Side-chain replacements in a minibinder against CheW

This site on CheW, a chemotaxis protein from Bacillaceae, posed a mixed chemical problem. Its strands and loops set hydrophobic side chains beside charged groups and exposed backbone, so a binder had to cover greasy surface without burying polar atoms unpaired.

Target sequence: MKEDQKVVVFSAGNEEFGVPVLNVISIERAQRLNAIPQMPNYMLGVLTIREELVPIVDTGIILFNKSVNHTDKTKIIVVKTDTLSVGLLVDDAKEIIDIPQNQVKPLNVTYQLSSYITGVATLEGRLITLLDPHKLFYGLEGFERIEEHIHSHH

Starting binder, 90 residues: SWRADAFTKYLQTDMDVEELAYILFGNDLSEDDRKTLLDFIRAGKRFYNTLKEESGMDLEELLKDMQDVFMSQMDHFDRKRDEYLARKNQ

Computed backbone of the complex, before any changes:
Amino acid sequence: MKEDQKVVVFSAGNEEFGVPVLNVISIERAQRLNAIPQMPNYMLGVLTIREELVPIVDTGIILFNKSVNHTDKTKIIVVKTDTLSVGLLVDDAKEIIDIPQNQVKPLNVTYQLSSYITGVATLEGRLITLLDPHKLFYGLEGFERIEEHIHSHH
Amino acid sequence: SWRADAFTKYLQTDMDVEELAYILFGNDLSEDDRKTLLDFIRAGKRFYNTLKEESGMDLEELLKDMQDVFMSQMDHFDRKRDEYLARKNQ
């Protein structure tokens, strides 16, 4: 059953990505964060959002191995997974769009590195890489340490 | 098609993104539409490069998938080119 074709589109590294709207809790303005010692380099800190501790991760480091630059357009997309909410720091997040199924190219091959990429969408000359946030986070080196830290402080 | 061949050459070589854009449309796009085209073909190559490194990858199928992605937007850019050229001739 195709229940949701809506995605939140965000930019990182001059490219566009989409996450399912159903996984998105909120979009927040970027805030100054204090690093937590002994956490992976992609973890920028923690915020309290809707009474939950939410680790904030740098999508630039995750996707390109280059930190996101802070500007007035920088956003945090709060995404729910099976075990916790995670904030994605991104260059901008301006749109929620409906992507027709005929504009999505699903991936037909098994990929270890790309297991979090579910397909690509093309729209009006744009290429939008579609992401599964659960697979993205649980594939990151050290994410279990973040998860344990968050749960031990709740 | 010659476009599919150009896209494949771009994916498989060190061809600059601006060289491909010039091959495809010359100087016949507006500044905004040219930027959109450059972003599109650059993102396509990054996506291809990410995937081609996967263990067990069927490279022939990946190239075909990427050709299809690129070709899916050529009508859009053709229309933008035609609109731009019509405006220049006024």

The binder met the site mainly with its third and fourth helices. All structures and outcomes here were computed from predicted models of the interface, and none was measured.

The first variant combined R46→A and F77→Q. In the binder's third helix, R46 had formed a salt bridge with target E15 and lain against target F64, while F77, in the fourth helix, had covered target G125. The variant seemed, by prediction, to bind far less strongly than the starting design. No reliable pose emerged, and the loss of the charge pair, the aromatic cover or both may have been responsible.

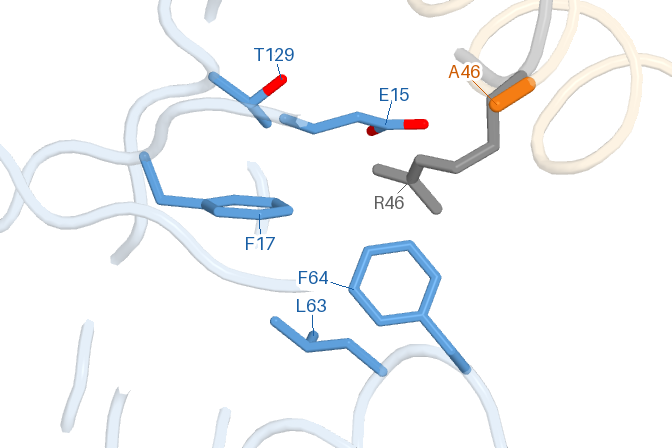
R46→A laid onto the earlier pose near target E15 and F64, with the old side chain gray, the new one orange and target residues blue. These views use one predicted model apiece and draw its polar contacts as dashes; the text counts only contacts that most of the models share.

H76→Y replaced a fourth-helix histidine that had touched target E124 and hydrogen-bonded to its backbone. In silico, affinity improved greatly over the starting design, and this variant became the current lead. The tyrosine gave up the hydrogen bond but rested against both E124 and G125 of the target. Glycine leaves a loop's backbone exposed, and the larger ring probably covered that surface better.

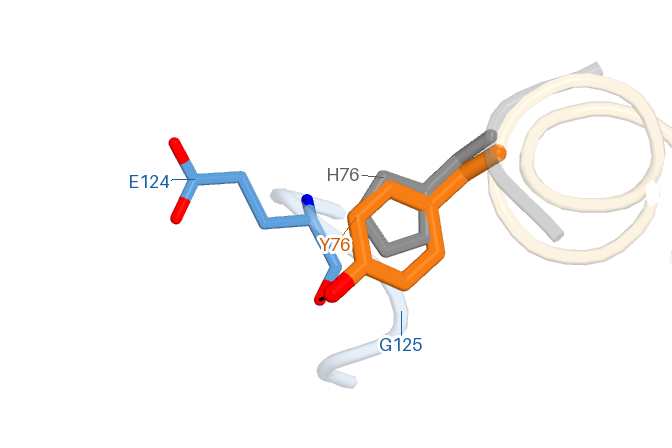
H76→Y beside target E124 and G125.

R46→D reversed the charge of the binder arginine that had paired with target E15. The predicted grip loosened sharply against the current lead, and the binder could not be placed with confidence. A short acidic side chain facing a glutamate would plausibly have turned attraction into repulsion.

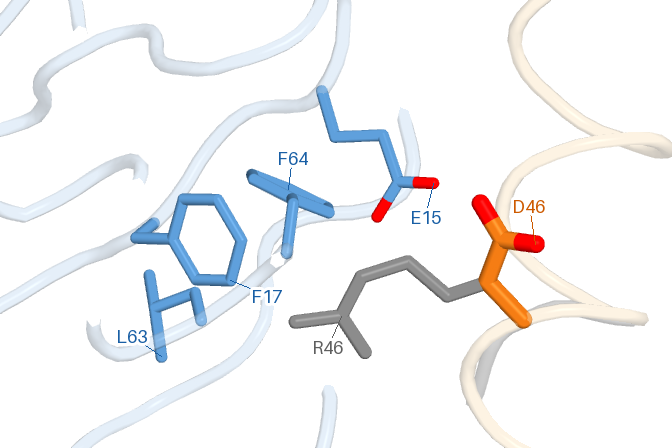
R46→D laid onto the earlier pose near target E15, F17, L63 and F64.

D65→P changed a fourth-helix aspartate that had made a salt bridge with target K105. Compared with the current lead, the computed outcome was a large loss in binding, with no dependable pose. Proline lacks the amide hydrogen that a helix uses, so distortion of the helix may have mattered more than the missing charge.

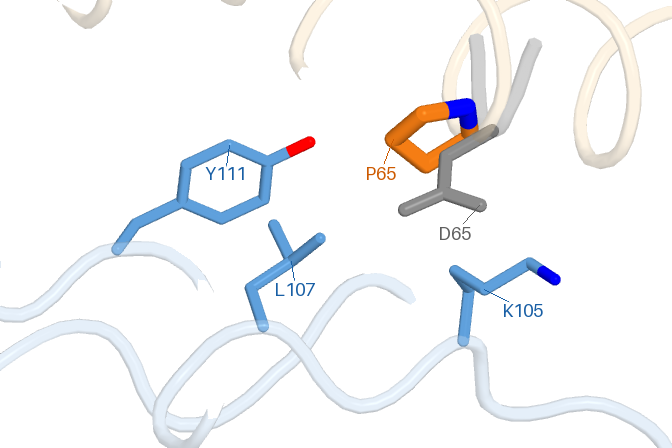
D65→P near target K105, L107 and Y111.

Y76→M exchanged the binder ring lying on target E124 and G125 for a flexible, nonpolar chain. It brought a steep decline in predicted binding and left the pose uncertain. Hydrophobicity alone apparently did not substitute for a flat ring on this loop.

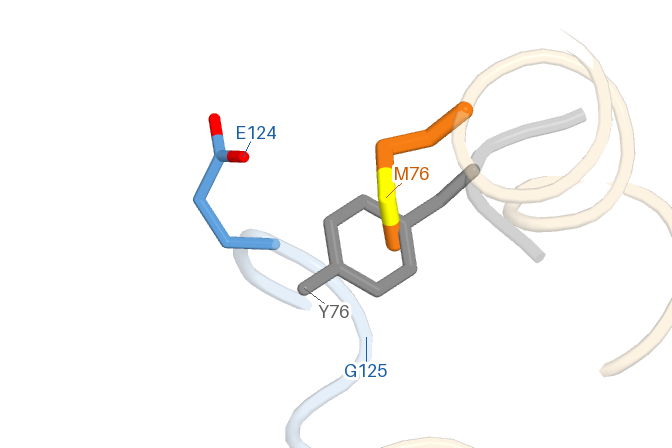
Y76→M beside target E124 and G125.

Q73→F replaced a fourth-helix glutamine that had hydrogen-bonded to target T122 and to the backbone of target E124 and G125. In the model, the variant appeared to bind far more weakly than the current lead. No convincing complex formed. Phenylalanine could supply none of those hydrogen bonds, and its bulk may also have crowded the loop.

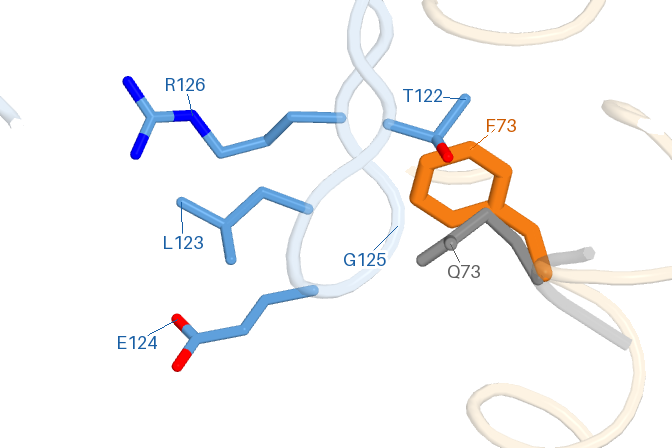
Q73→F laid onto the earlier pose beside target T122 through R126.

Y76→A and F77→D together changed the neighboring binder rings that had covered target G125 and, in the case of Y76, E124. Computed affinity fell far below that of the current lead, and the pose was unresolved. Stripping the loop's cover and adding an acid near E124 could each have contributed.

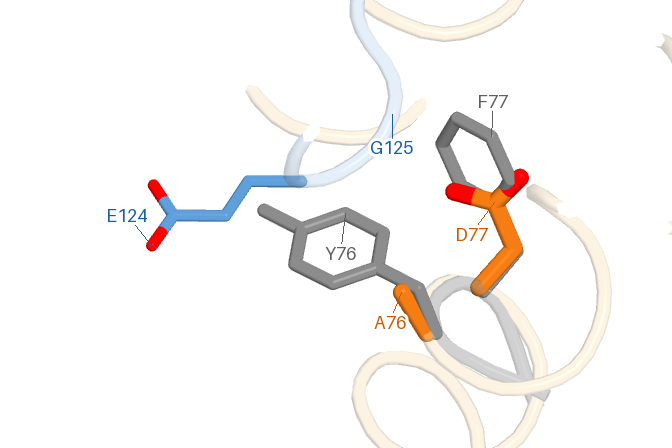
Y76→A and F77→D laid onto the earlier pose beside target E124 and G125.

D58→V was paired with F77→K. D58, in a binder loop, had only grazed target Y111, while F77 had rested on target G125. The modelled grip slackened greatly relative to the current lead. V58 made no lasting contact and K77 scarcely reached G125. Binder T36 also left G125, although binder L51 picked up Y111. Poorer cover of the glycine was a plausible cause, but neither replacement was tested alone.

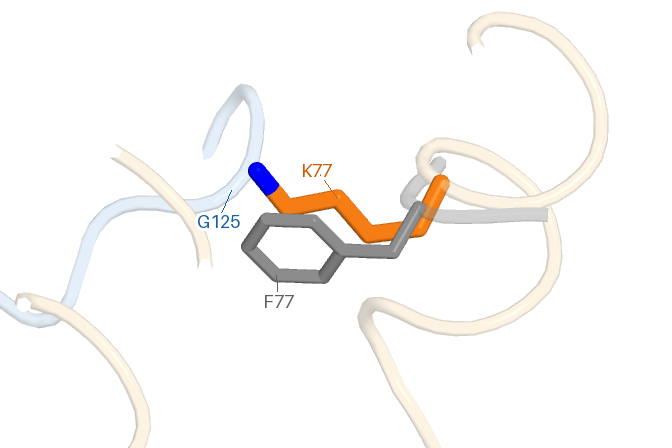
F77→K beside target G125.

T36→Y came with Q73→M. T36, in the third helix, had touched target G125, and Q73 had hydrogen-bonded to target T122 and the nearby loop backbone. The predicted result was a heavy loss against the current lead, without a trustworthy pose. Methionine is close to glutamine in size but lacks its amide, which again suggested a need for those hydrogen bonds, though the bulky tyrosine may have interfered too.

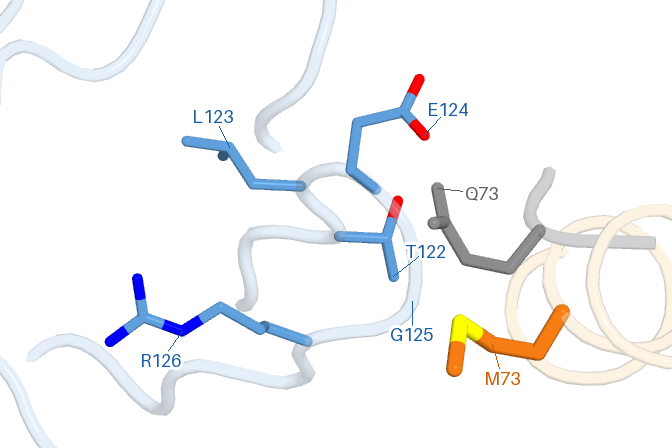
Q73→M beside target T122 through R126.

A43→S and D65→Y were made together. A43, in the third helix, had sat against target E15 and L127, and D65 had paired with target K105. They produced a large improvement in predicted binding, and the variant, which retained Y76, became the current lead. S43 hydrogen-bonded to E15, while Y65 lay along target K105 and L107 and hydrogen-bonded to the K105 backbone. Binder D68 lost its salt bridge to K105, and binder Q73 shifted its T122 hydrogen bond to that residue's backbone and gained contact with target L123. The new packing and hydrogen bonds apparently outweighed the lost charge pairs, but the credit could not be divided between the replacements.

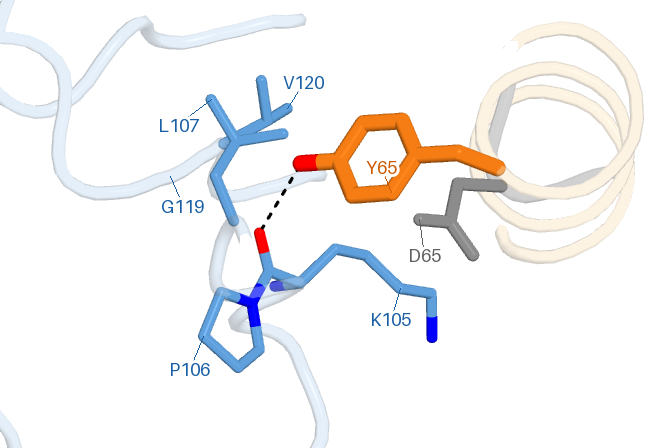
D65→Y near target K105, P106, L107 and V120.

F47→L shrank a third-helix side chain that had pressed against target I117 and V120. The variant seemed, in the model, to bind about as strongly as the current lead, which was kept. Leucine only brushed those residues and target T129, while binder E54 gained a hydrogen bond to target Y116. This hydrophobic patch appeared to tolerate a looser fit.

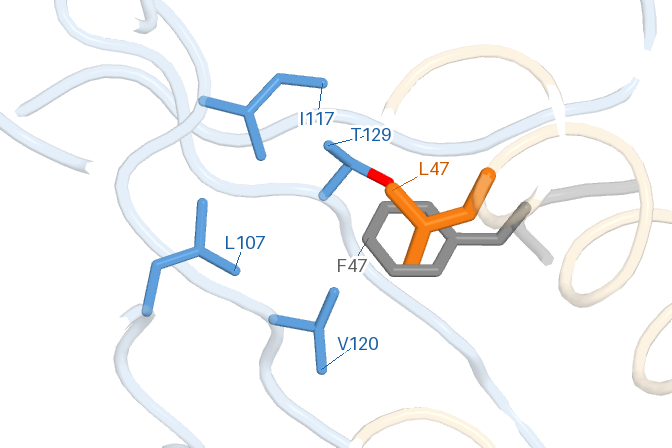
F47→L among target L107, I117, V120 and T129.

M57→F was combined with Y76→K. M57, in the loop between the binder's contact helices, had touched target L107 and Y111, and Y76 had covered target E124 and G125. In silico, affinity dropped far below that of the current lead. F57 kept the same partners, but K76 hardly reached E124. Binder T36 lost G125, and binder S72 and Q73 lost their hydrogen bonds with target T122, though binder Y65 gained target V120. The losses clustered near position 76, which implicated the lysine without isolating it.

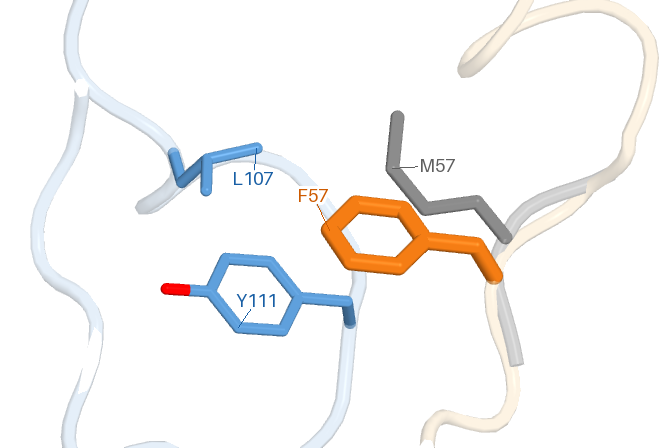
M57→F beside target L107 and Y111.

R46→K and E61→R altered the binder's salt bridge to target E15 and a fourth-helix glutamate that had hydrogen-bonded to target Y111. The predicted grip was much looser than that of the current lead. The binder adopted a different pose, in which R61 paired with E15 and K46 had no stable partner. Keeping a positive charge at 46 was not sufficient here, perhaps because lysine has less reach or because the new arginine competed for E15.

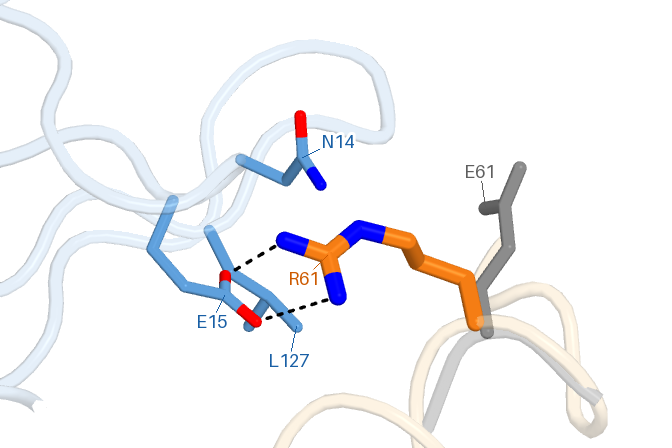
E61→R near target N14, E15 and L127, with the old binder laid onto the new pose.

E54→L replaced a third-helix glutamate that had skimmed target L113, S114 and Y116. The computed binding outcome was a wash, and the current lead stayed. Leucine made only glancing contact with Y116, and binder V69 gained contact with target V120. Position 54 was probably too lightly engaged for this change of chemistry to matter.

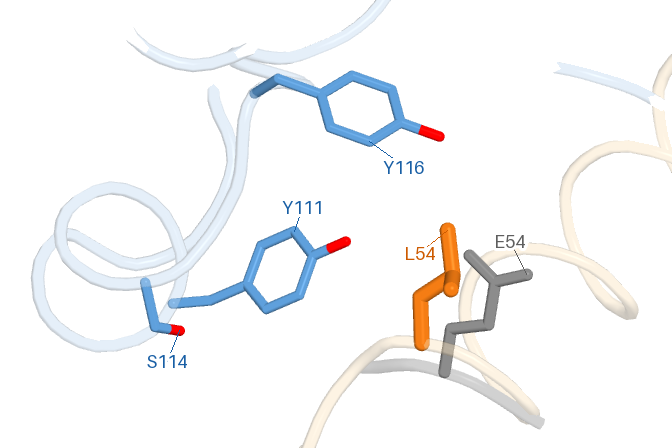
E54→L near target Y111, S114 and Y116.

F47→L was tried again alongside D78→E. F47 had rested on target I117 and V120, whereas D78, in the fourth helix, had no regular target partner. The pair gave no real shift in predicted binding and was not carried forward. L47 lightly touched target I117, V120, L127 and T129, and E78 remained unengaged. Binder E54 again hydrogen-bonded to target Y116, and binder Y65 reached V120, possibly offsetting the smaller side chain.

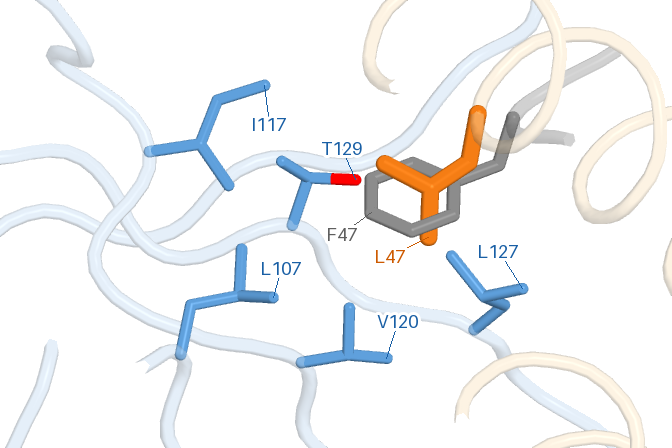
F47→L among target I117, V120, L127 and T129.

The best design overall carried A43→S, D65→Y and H76→Y, and it was predicted to bind far better than the start, with a confidently modelled interface.

Final sequence: SWRADAFTKYLQTDMDVEELAYILFGNDLSEDDRKTLLDFIRSGKRFYNTLKEESGMDLEELLKYMQDVFMSQMDYFDRKRDEYLARKNQ

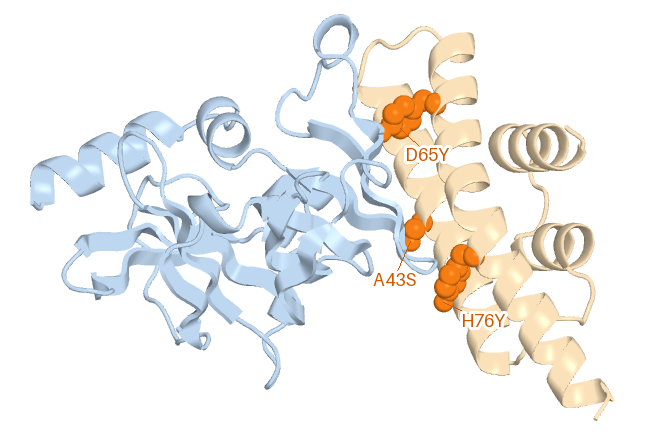
The whole final complex, with the target pale blue, the binder pale orange and the side chains from A43→S, D65→Y and H76→Y as orange spheres.

The predictions favored a binder that met the target's E124 and G125 loop with both flat rings and hydrogen bonds: tyrosine at 76, glutamine at 73 and, on the evidence of paired replacements only, phenylalanine at 77. Binder T36, F40 and S72 completed the contacts around that loop. Target E15 was best served by arginine at binder position 46. Serine at 43 beside that glutamate and tyrosine at 65 along target K105 and L107 were favored as a pair. Nonpolar binder residues at 47, 51 and 57 covered the hydrophobic surface, with phenylalanine or leucine acceptable at 47, while 54 and 78 tolerated the replacements tried. The predictions argued against an acid at 46, proline at 65, a nonpolar side chain at 73, removal of the rings at 76 and 77, and lysine at 46 combined with arginine at 61.